User: The target is a bacterial adenosylcobinamide kinase: MQLFIGGAWSGKRRAVTERFASPHWHSAYQGHALAEWPVAAASARCLVLEGWERWIAARLAGEADDDKLRQALSRELDTLNAWEAGQGREVVLIMLEMGRGIVPLSPEKRRLRDLNGWLAQDAAARCERVWYVRHGLYRSLKSPRE
The starting design is a 72-residue minibinder: QFEFTEEEFEEFFREFVEVEGNTSPNAFERHVRRVLKNQKEDGEEPETEEDEEYVQFLKSALQYLHHNYHHQ

Predicted structure:
């Protein structure tokens, strides 16, 4: 899998479209639920999942145990990685870098920031390529051997 | 926190040159304008006042570029 991570306004979508020719978008910003990605995968070879911070936010009220939420998200990453192992398939993850502000957040916003940070770490550990996106530019943070 | 300085501008321009391999101030200006445009179309919500400060930084970078690299 490949991960594109950066702050708001960094150009993450453009970085993906420059590197992947005809990605299929599974986007929380377009109202798609995370669990619906297998439907999108049925017709795609390159699947892009974005808006993970919205998928996390949608689950906060229904689950007070952050470790359970983190584990559920990690299982989804493992399922995506297994799907990618099929022929001619690729998974691309776009994740928002949070925590640019210094001011303390409400308890729910802190949970979102922490879960999003843990998700980014768990995704980076699973991806063979990780790109940092800033100022409309992107750089490799992690690449395959060789 | 995104106060415009010559050092911040030069660091941004240097990064553009390193990644894109293009030293043209006109190419850099087009790039900065593209970043400004993309912020309005992404569907990502601005998180804080820092996002507004970043937009102002980009606008200041365009003004600085116009005054210092296009007037020869």
């Amino acid at each position: 899998m490949q991960l594109f991570i950066g702050g708001a306004w960094s150009g993450k979508r453009r970085a993906v479209t420059e590197r992947f020719a005809s990605p299929h978008w599974h986007s929380a910003y377009q109202g798609h639920a995370l669990a619906e990605w297998p439907v999108a995968a049925a017709s795609a070879r390159c699947l892009v999942l974005e808006g993970w911070e919205r998928w996390i936010a949608a689950r906060l009220a229904g689950e007070a145990d952050d470790d359970k939420l983190r584990q559920a998200l990690s299982r989804e990453l493992d399922t995506l990685n297994a799907w990618e192992a099929g022929q001619g398939r690729e998974v691309v993850l776009i994740m928002l870098e949070m925590g640019r502000g210094i001011v303390p957040l409400s308890p729910e916003k802190r949970r979102l920031r922490d879960l999003n940070g843990w998700l980014a770490q768990d995704a980076a550990a699973r991806c063979e390529r990780v790109w940092y996106v800033r100022h409309g530019l992107y750089r490799s943070l992690k690449s395959p051997r060789e | 926190q995104f106060e415009f300085t010559e050092e911040e501008f030069e660091e941004f321009f240097r990064e553009f040159v390193e990644v894109e391999g293009n030293t043209s101030p006109n190419a850099f200006e087009r790039h900065v304008r593209r970043v400004l445009k993309n912020q309005k179309e992404d569907g990502e919500e601005p998180e804080t006042e820092e996002d507004e400060e970043y937009v102002q930084f980009l606008k200041s970078a365009l003004q600085y570029l116009h005054h210092n690299y296009h007037h020869q």
Where does it sit?

Reply: All structures and binding outcomes here are computed predictions, with nothing measured in an assay. The binder's three helices gather around target His135, Gly136 and Leu137. Parts of helices 2 and 3 and the loop between them meet target Trp9, while acidic binder residues pair with target Lys12, Arg54 and Arg139.

User: Taking that design as the first reference, describe how the binder variant p.Phe16Gly compares.

Reply: It is predicted to bind far more weakly. Binder Phe16, in helix 1, rests against target Leu137, and the variant has no reliable placement. Glycine removes that hydrophobic contact and may also loosen the helix.

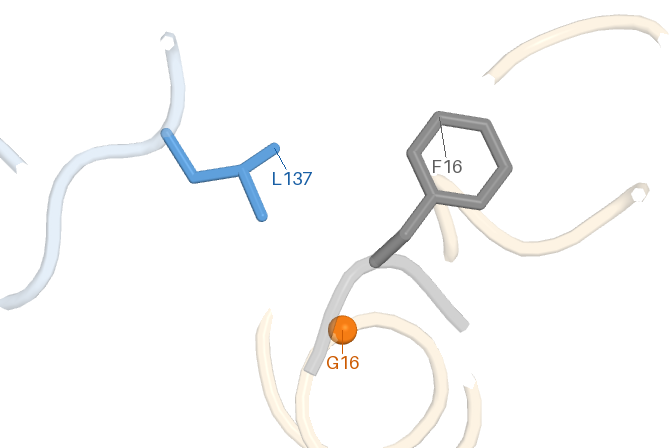
Edit p.Phe16Gly overlaid on the reference pose near target Leu137, with the old side chain gray, the new residue orange and target residues blue. Dashes in these pictures mark polar contacts in a single prediction; some don't hold up in repeat predictions, and the text doesn't count them.

User: Weaker or stronger: the binder with p.Phe12Val?

Reply: Much weaker, in the prediction. Binder Phe12, also in helix 1, lies against target His135, and with valine no convincing complex forms. Valine is probably too short to replace the ring.

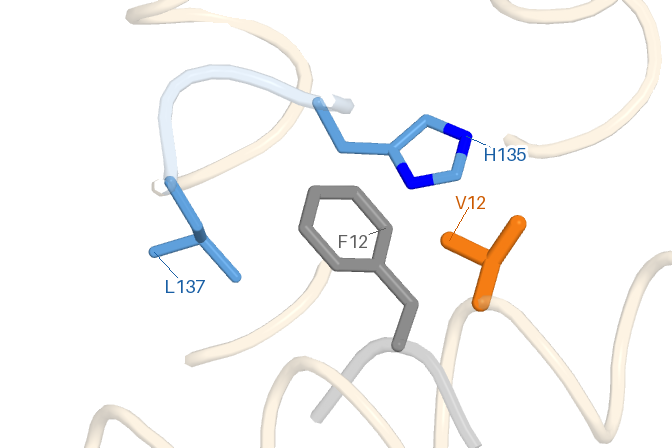
Edit p.Phe12Val beside target His135 and Leu137.

User: What is your verdict on p.Asp51Val: a help, a hindrance, or neither?

Reply: A major hindrance to predicted binding. Binder Asp51, in helix 3, touches target Trp9, whereas the variant's position is uncertain. This spot may prefer a polar side chain, or the branched valine may suit the helix poorly.

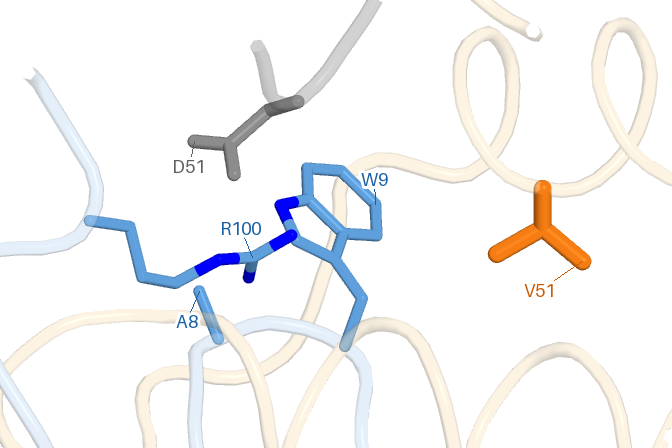
Edit p.Asp51Val overlaid on the reference pose near target Ala8, Trp9 and Arg100.

User: Classify binding with p.Glu15Asp, p.Gln39Ile and p.Glu44Val together as increased, decreased, or unchanged.

Reply: Increased, as modelled, so this becomes the reference. Binder Asp15 keeps the salt bridge to target Arg139 but leaves Leu137, and binder Ile39 offers target Trp9 a more hydrophobic partner. Binder Val44 lies against target Arg13 and Tyr29.

The pose shifts, with binder Glu45 inheriting Glu44's bonds to target Lys12 and the Trp9 backbone, and binder Val35 leaving target His135. No single edit can take the credit.

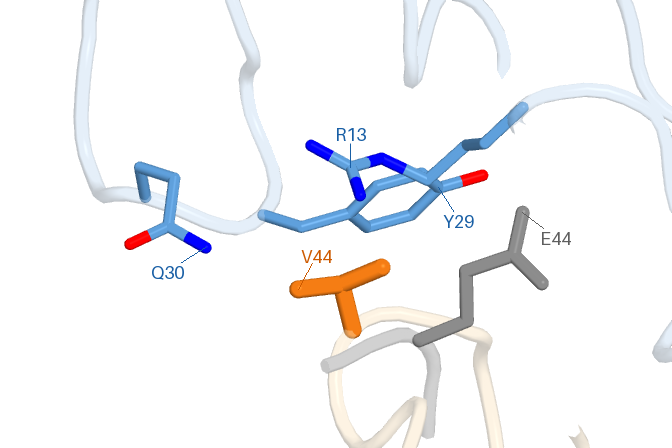
Edit p.Glu44Val near target Arg13, Tyr29 and Gln30, with the old binder overlaid on the new pose.

User: Describe how the p.Asp51Arg variant binds compared with this reference.

Reply: It is predicted to bind far more tightly and becomes the reference. Binder Arg51 gives up aspartate's hydrogen bond to target Trp9 but stays against that residue, and binder Val35 regains target His135. Arginine's long, positively charged side chain plausibly suits an aromatic neighbour better than short aspartate or valine does.

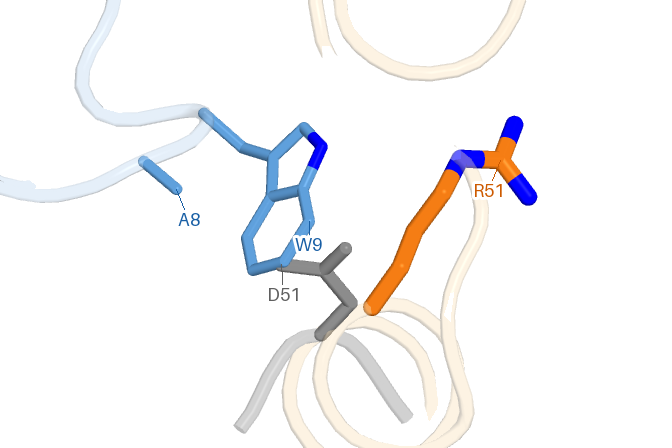
Edit p.Asp51Arg beside target Ala8 and Trp9.

User: Weaker or stronger with p.Phe12Arg?

Reply: Far weaker, by prediction. Binder Phe12 now spans target His135 and Leu137, and arginine leaves no dependable pose. Taken with the valine result, this suggests a need for both bulk and hydrophobicity.

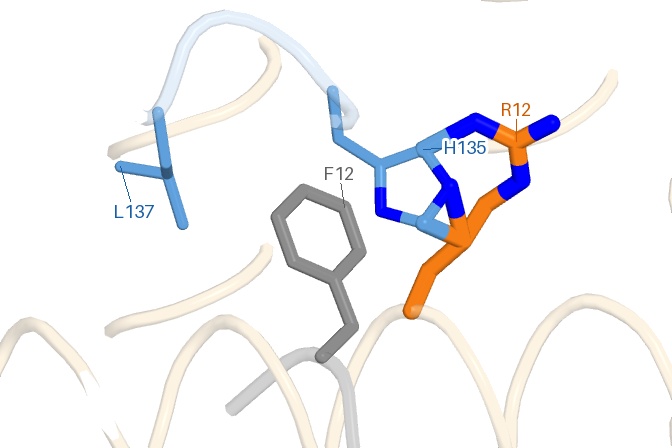
Edit p.Phe12Arg beside target His135 and Leu137.

User: Is p.Glu50Trp a help, a hindrance, or neither?

Reply: Neither, really, in the model, so the reference stands. Binder Glu50, in helix 3, contacts target Trp9, while tryptophan only grazes it and a few contacts elsewhere drop away. The added ring apparently finds no useful stacking.

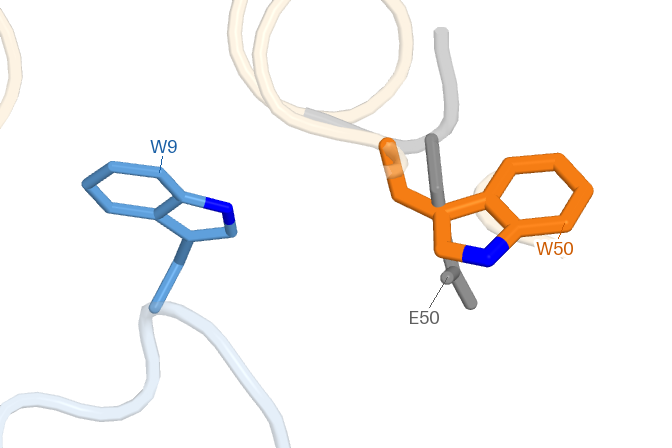
Edit p.Glu50Trp beside target Trp9.

User: Classify the combined effect of p.Glu8Arg, p.Glu11Phe and p.Ile39Tyr.

Reply: Predicted binding is sharply decreased. Binder Glu8 and Glu11, in helix 1, both pair with target Arg134, and binder Ile39, in helix 2, meets target Trp9. The variant cannot be placed with confidence. Lost charge pairing or crowding by tyrosine could be responsible, but the effects cannot be separated.

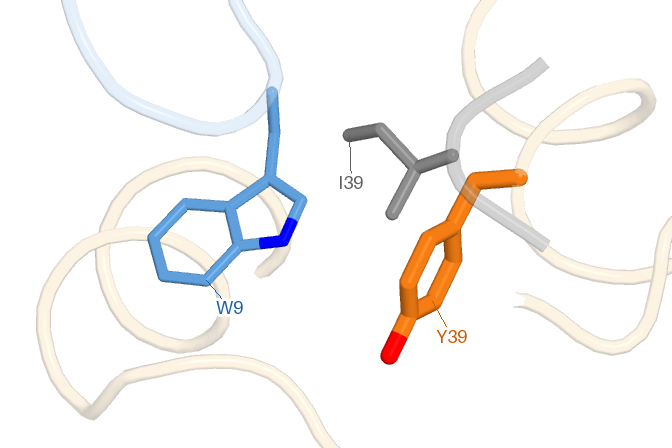
Edit p.Ile39Tyr overlaid on the reference pose near target Trp9.

User: How does the reversal p.Val44Glu compare with the reference?

Reply: It is expected to bind about as the reference does, and valine stays. In the binder loop, glutamate still touches target Arg13, but loses target Tyr29 and approaches the like charge of target Glu50. Valine therefore seems inessential to the earlier three-edit gain.

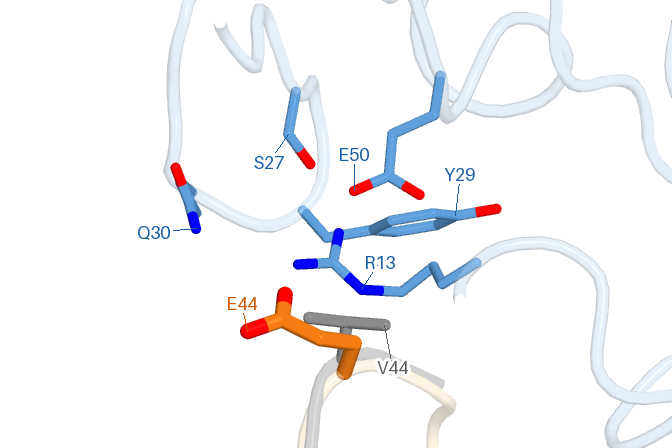
Edit p.Val44Glu among target Arg13, Tyr29 and Glu50.

User: Weaker or stronger: the binder with p.Glu45Ser?

Reply: Neither, as computed. Binder Glu45 touches target Ala8 and Trp9, bonds to the Trp9 backbone and pairs with target Lys12. Serine keeps only the packing against Trp9, so those polar links appear dispensable. The reference retains glutamate.

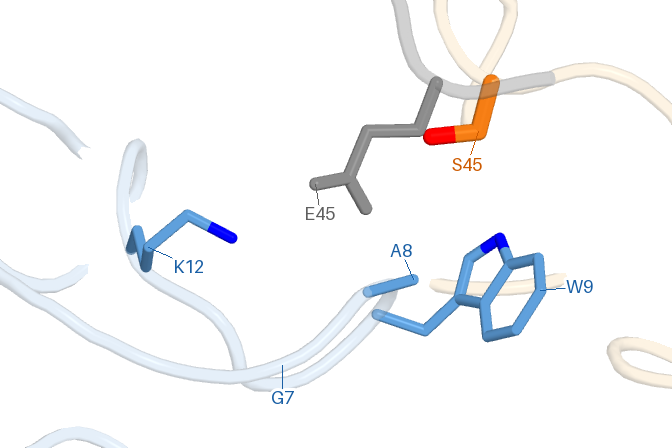
Edit p.Glu45Ser beside target Ala8, Trp9 and Lys12.

User: Your verdict on p.Asp42Pro?

Reply: Neither a help nor a hindrance to predicted binding, and it is not kept. Binder Asp42 just brushes target Arg13, while proline has no lasting contact, and binder Asn38 loses target Arg14. This loop position probably contributes little.

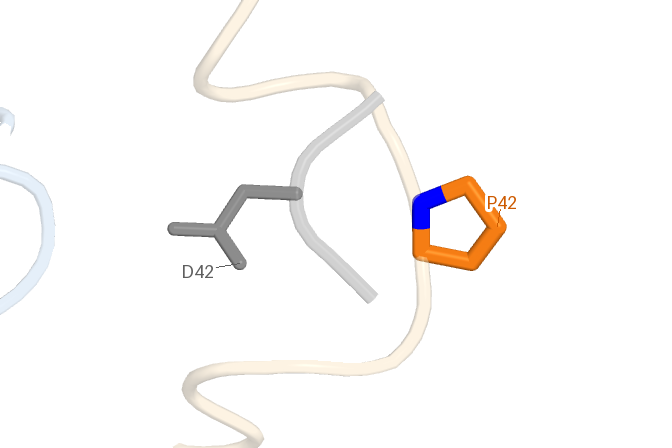
Edit p.Asp42Pro, with the old binder overlaid on the new pose and no target residue close enough to draw.

User: Classify the effect of p.Glu18Asp.

Reply: Modelled binding is greatly decreased. Binder Glu18, in helix 1, forms a salt bridge with target Arg139, and the variant lacks a trustworthy pose. Aspartate keeps the charge but is one carbon shorter and less favourable in helices, so reach or helix stability may matter.

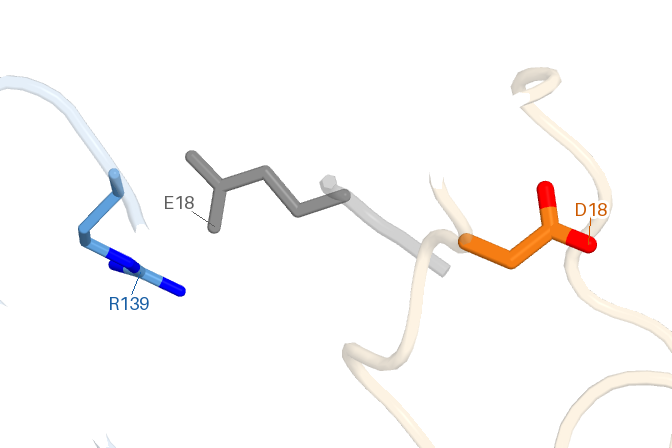
Edit p.Glu18Asp overlaid on the reference pose near target Arg139.

User: Describe how the p.Phe2His variant binds.

Reply: Much like the reference, according to the prediction, so phenylalanine stays. Neither side chain, near the binder's amino terminus, holds a steady target contact. Binder Val35 and Asn38 lose their contacts with target His135 and Arg14, respectively, at no evident cost.

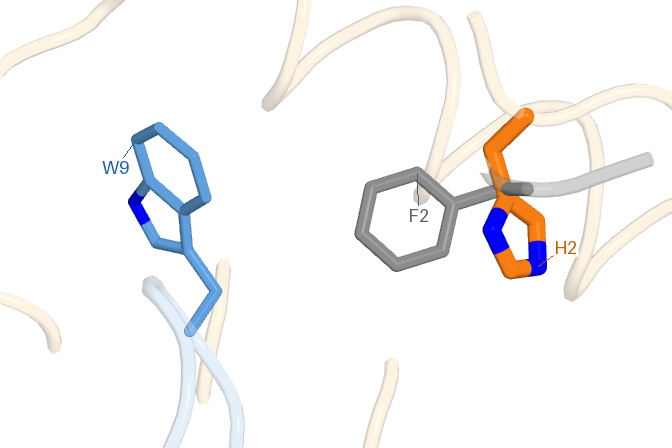
Edit p.Phe2His shown with target Trp9.

User: Weaker or stronger with p.His31Arg, p.Val44Pro and p.Tyr54Phe together?

Reply: Much weaker, as predicted, with no well-defined complex. Binder His31, in helix 2, bonds to the target His135 backbone and touches Gly136 and Leu137. Binder Tyr54, in helix 3, meets target Trp9 and hydrogen-bonds to His135. Arginine may not fit, phenylalanine lacks the hydroxyl, and proline may distort the loop beside target Arg13 and Tyr29. Any of these could contribute.

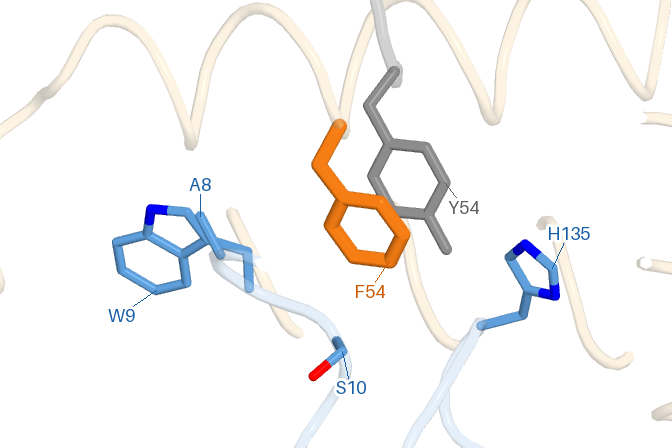
Edit p.Tyr54Phe beside target Trp9 and His135.

User: Do p.Glu20Gln, p.Pro46Arg and p.Tyr54Met together help, hinder, or do neither?

Reply: They hinder predicted binding. Binder position 20 skims target Leu137 either way. Binder Arg46 trades proline's backbone hydrogen bond to target Trp9 for packing against Trp9 and Tyr29, and binder Glu47 picks up such a bond as the loop contacts rearrange. Binder Met54 keeps target Trp9 but loses His135, a plausible cost that this variant does not isolate.

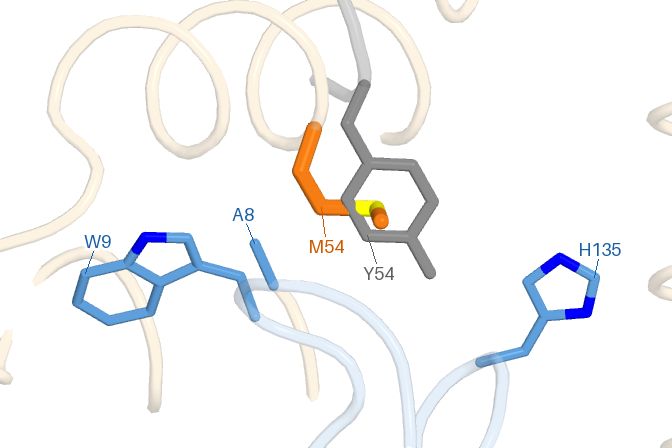
Edit p.Tyr54Met beside target Ala8, Trp9 and His135.

User: Classify the effect of p.Glu8Asp.

Reply: Computed binding is essentially unchanged, and the reference stands. Binder Glu8 pairs with target Arg134, whereas the shorter aspartate makes no persistent contact. That bridge seems optional, perhaps because binder Glu11 pairs with the same arginine.

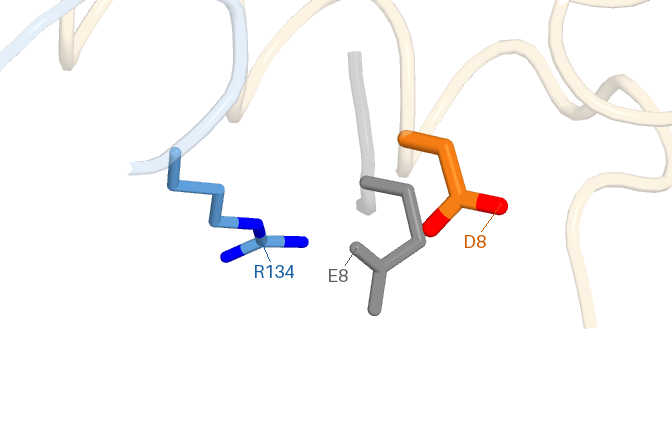
Edit p.Glu8Asp beside target Arg134.

User: How does the p.Tyr54Glu variant compare?

Reply: It is predicted to bind more tightly and becomes the reference. Binder Glu54 no longer packs against target His135, but keeps both the hydrogen bond to it and the contact with target Trp9. Binder Val35 gains target Gly136, and binder Glu50 replaces Glu45 against target Ala8. Hydrogen bonding may matter more here than a ring, which fits the phenylalanine and methionine variants too.

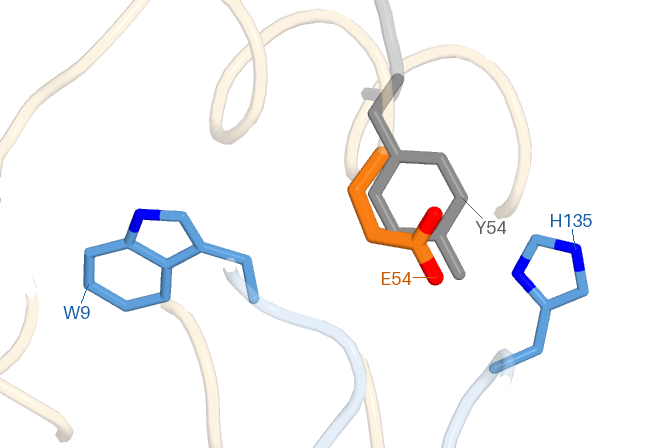
Edit p.Tyr54Glu beside target Trp9 and His135.

User: Weaker or stronger with p.Glu20Lys?

Reply: Neither, in the prediction, so glutamate stays. Lysine, in binder helix 1, settles against target Leu137, which glutamate scarcely reaches. The position appears to accept either charge, and the added contact brings no clear gain.

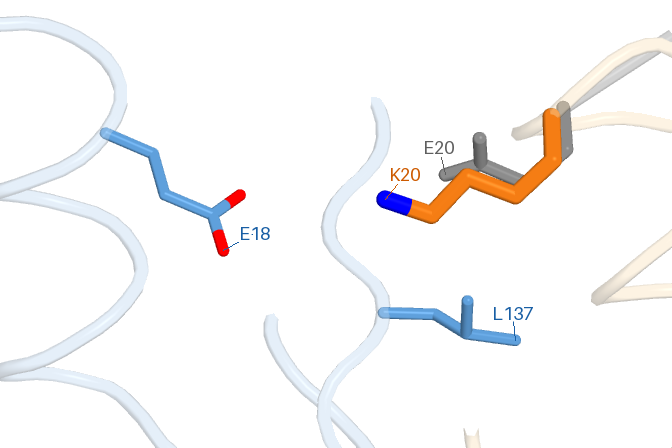
Edit p.Glu20Lys near target Glu18 and Leu137.

User: Your verdict on p.Phe13Trp, p.Asn22Asp and p.Glu50Ala together?

Reply: No real help or hindrance is predicted, and none is kept. Binder positions 13, in helix 1, and 22, in a loop, have no stable target contact before or after. Binder Glu50 rests on target Ala8, while alanine only brushes Ala8 and Trp9, again suggesting a tolerant position.

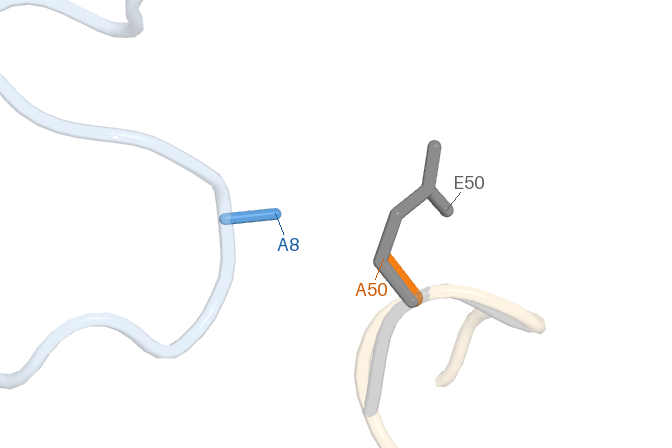
Edit p.Glu50Ala beside target Ala8.

User: Which design comes out best overall?

Reply: The one carrying p.Glu15Asp, p.Gln39Ile, p.Glu44Val, p.Asp51Arg and p.Tyr54Glu, which is predicted to bind far better than the start: QFEFTEEEFEEFFRDFVEVEGNTSPNAFERHVRRVLKNIKEDGVEPETEEREEEVQFLKSALQYLHHNYHHQ

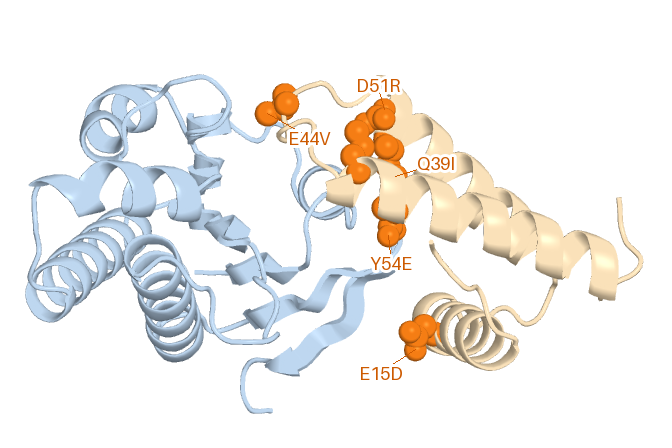
The whole final complex, with the target pale blue, the binder pale orange and side chains that differ from the start as orange spheres.

User: What does this target want from a binder?

Reply: The predictions favor large hydrophobic side chains against target His135 and Leu137, supplied by binder Phe12 and Phe16, with Val19, His31, Val35 and Phe57 alongside. Around target Trp9, they favor arginine at binder position 51 and a hydrogen-bonding glutamate at 54 that also reaches target His135. Binder Ile39 joins them, though its own contribution is not isolated.

Acidic side chains on helix 1 complement target Arg134 and Arg139, with the clearest case for full-length glutamate at binder position 18. Binder positions 2, 20, 42, 45 and 50 look tolerant. The changes to avoid are shrinking binder Phe12 or Phe16, putting arginine at 12, shortening Glu18, placing valine at 51 and, less certainly, removing the hydrogen bond at 54.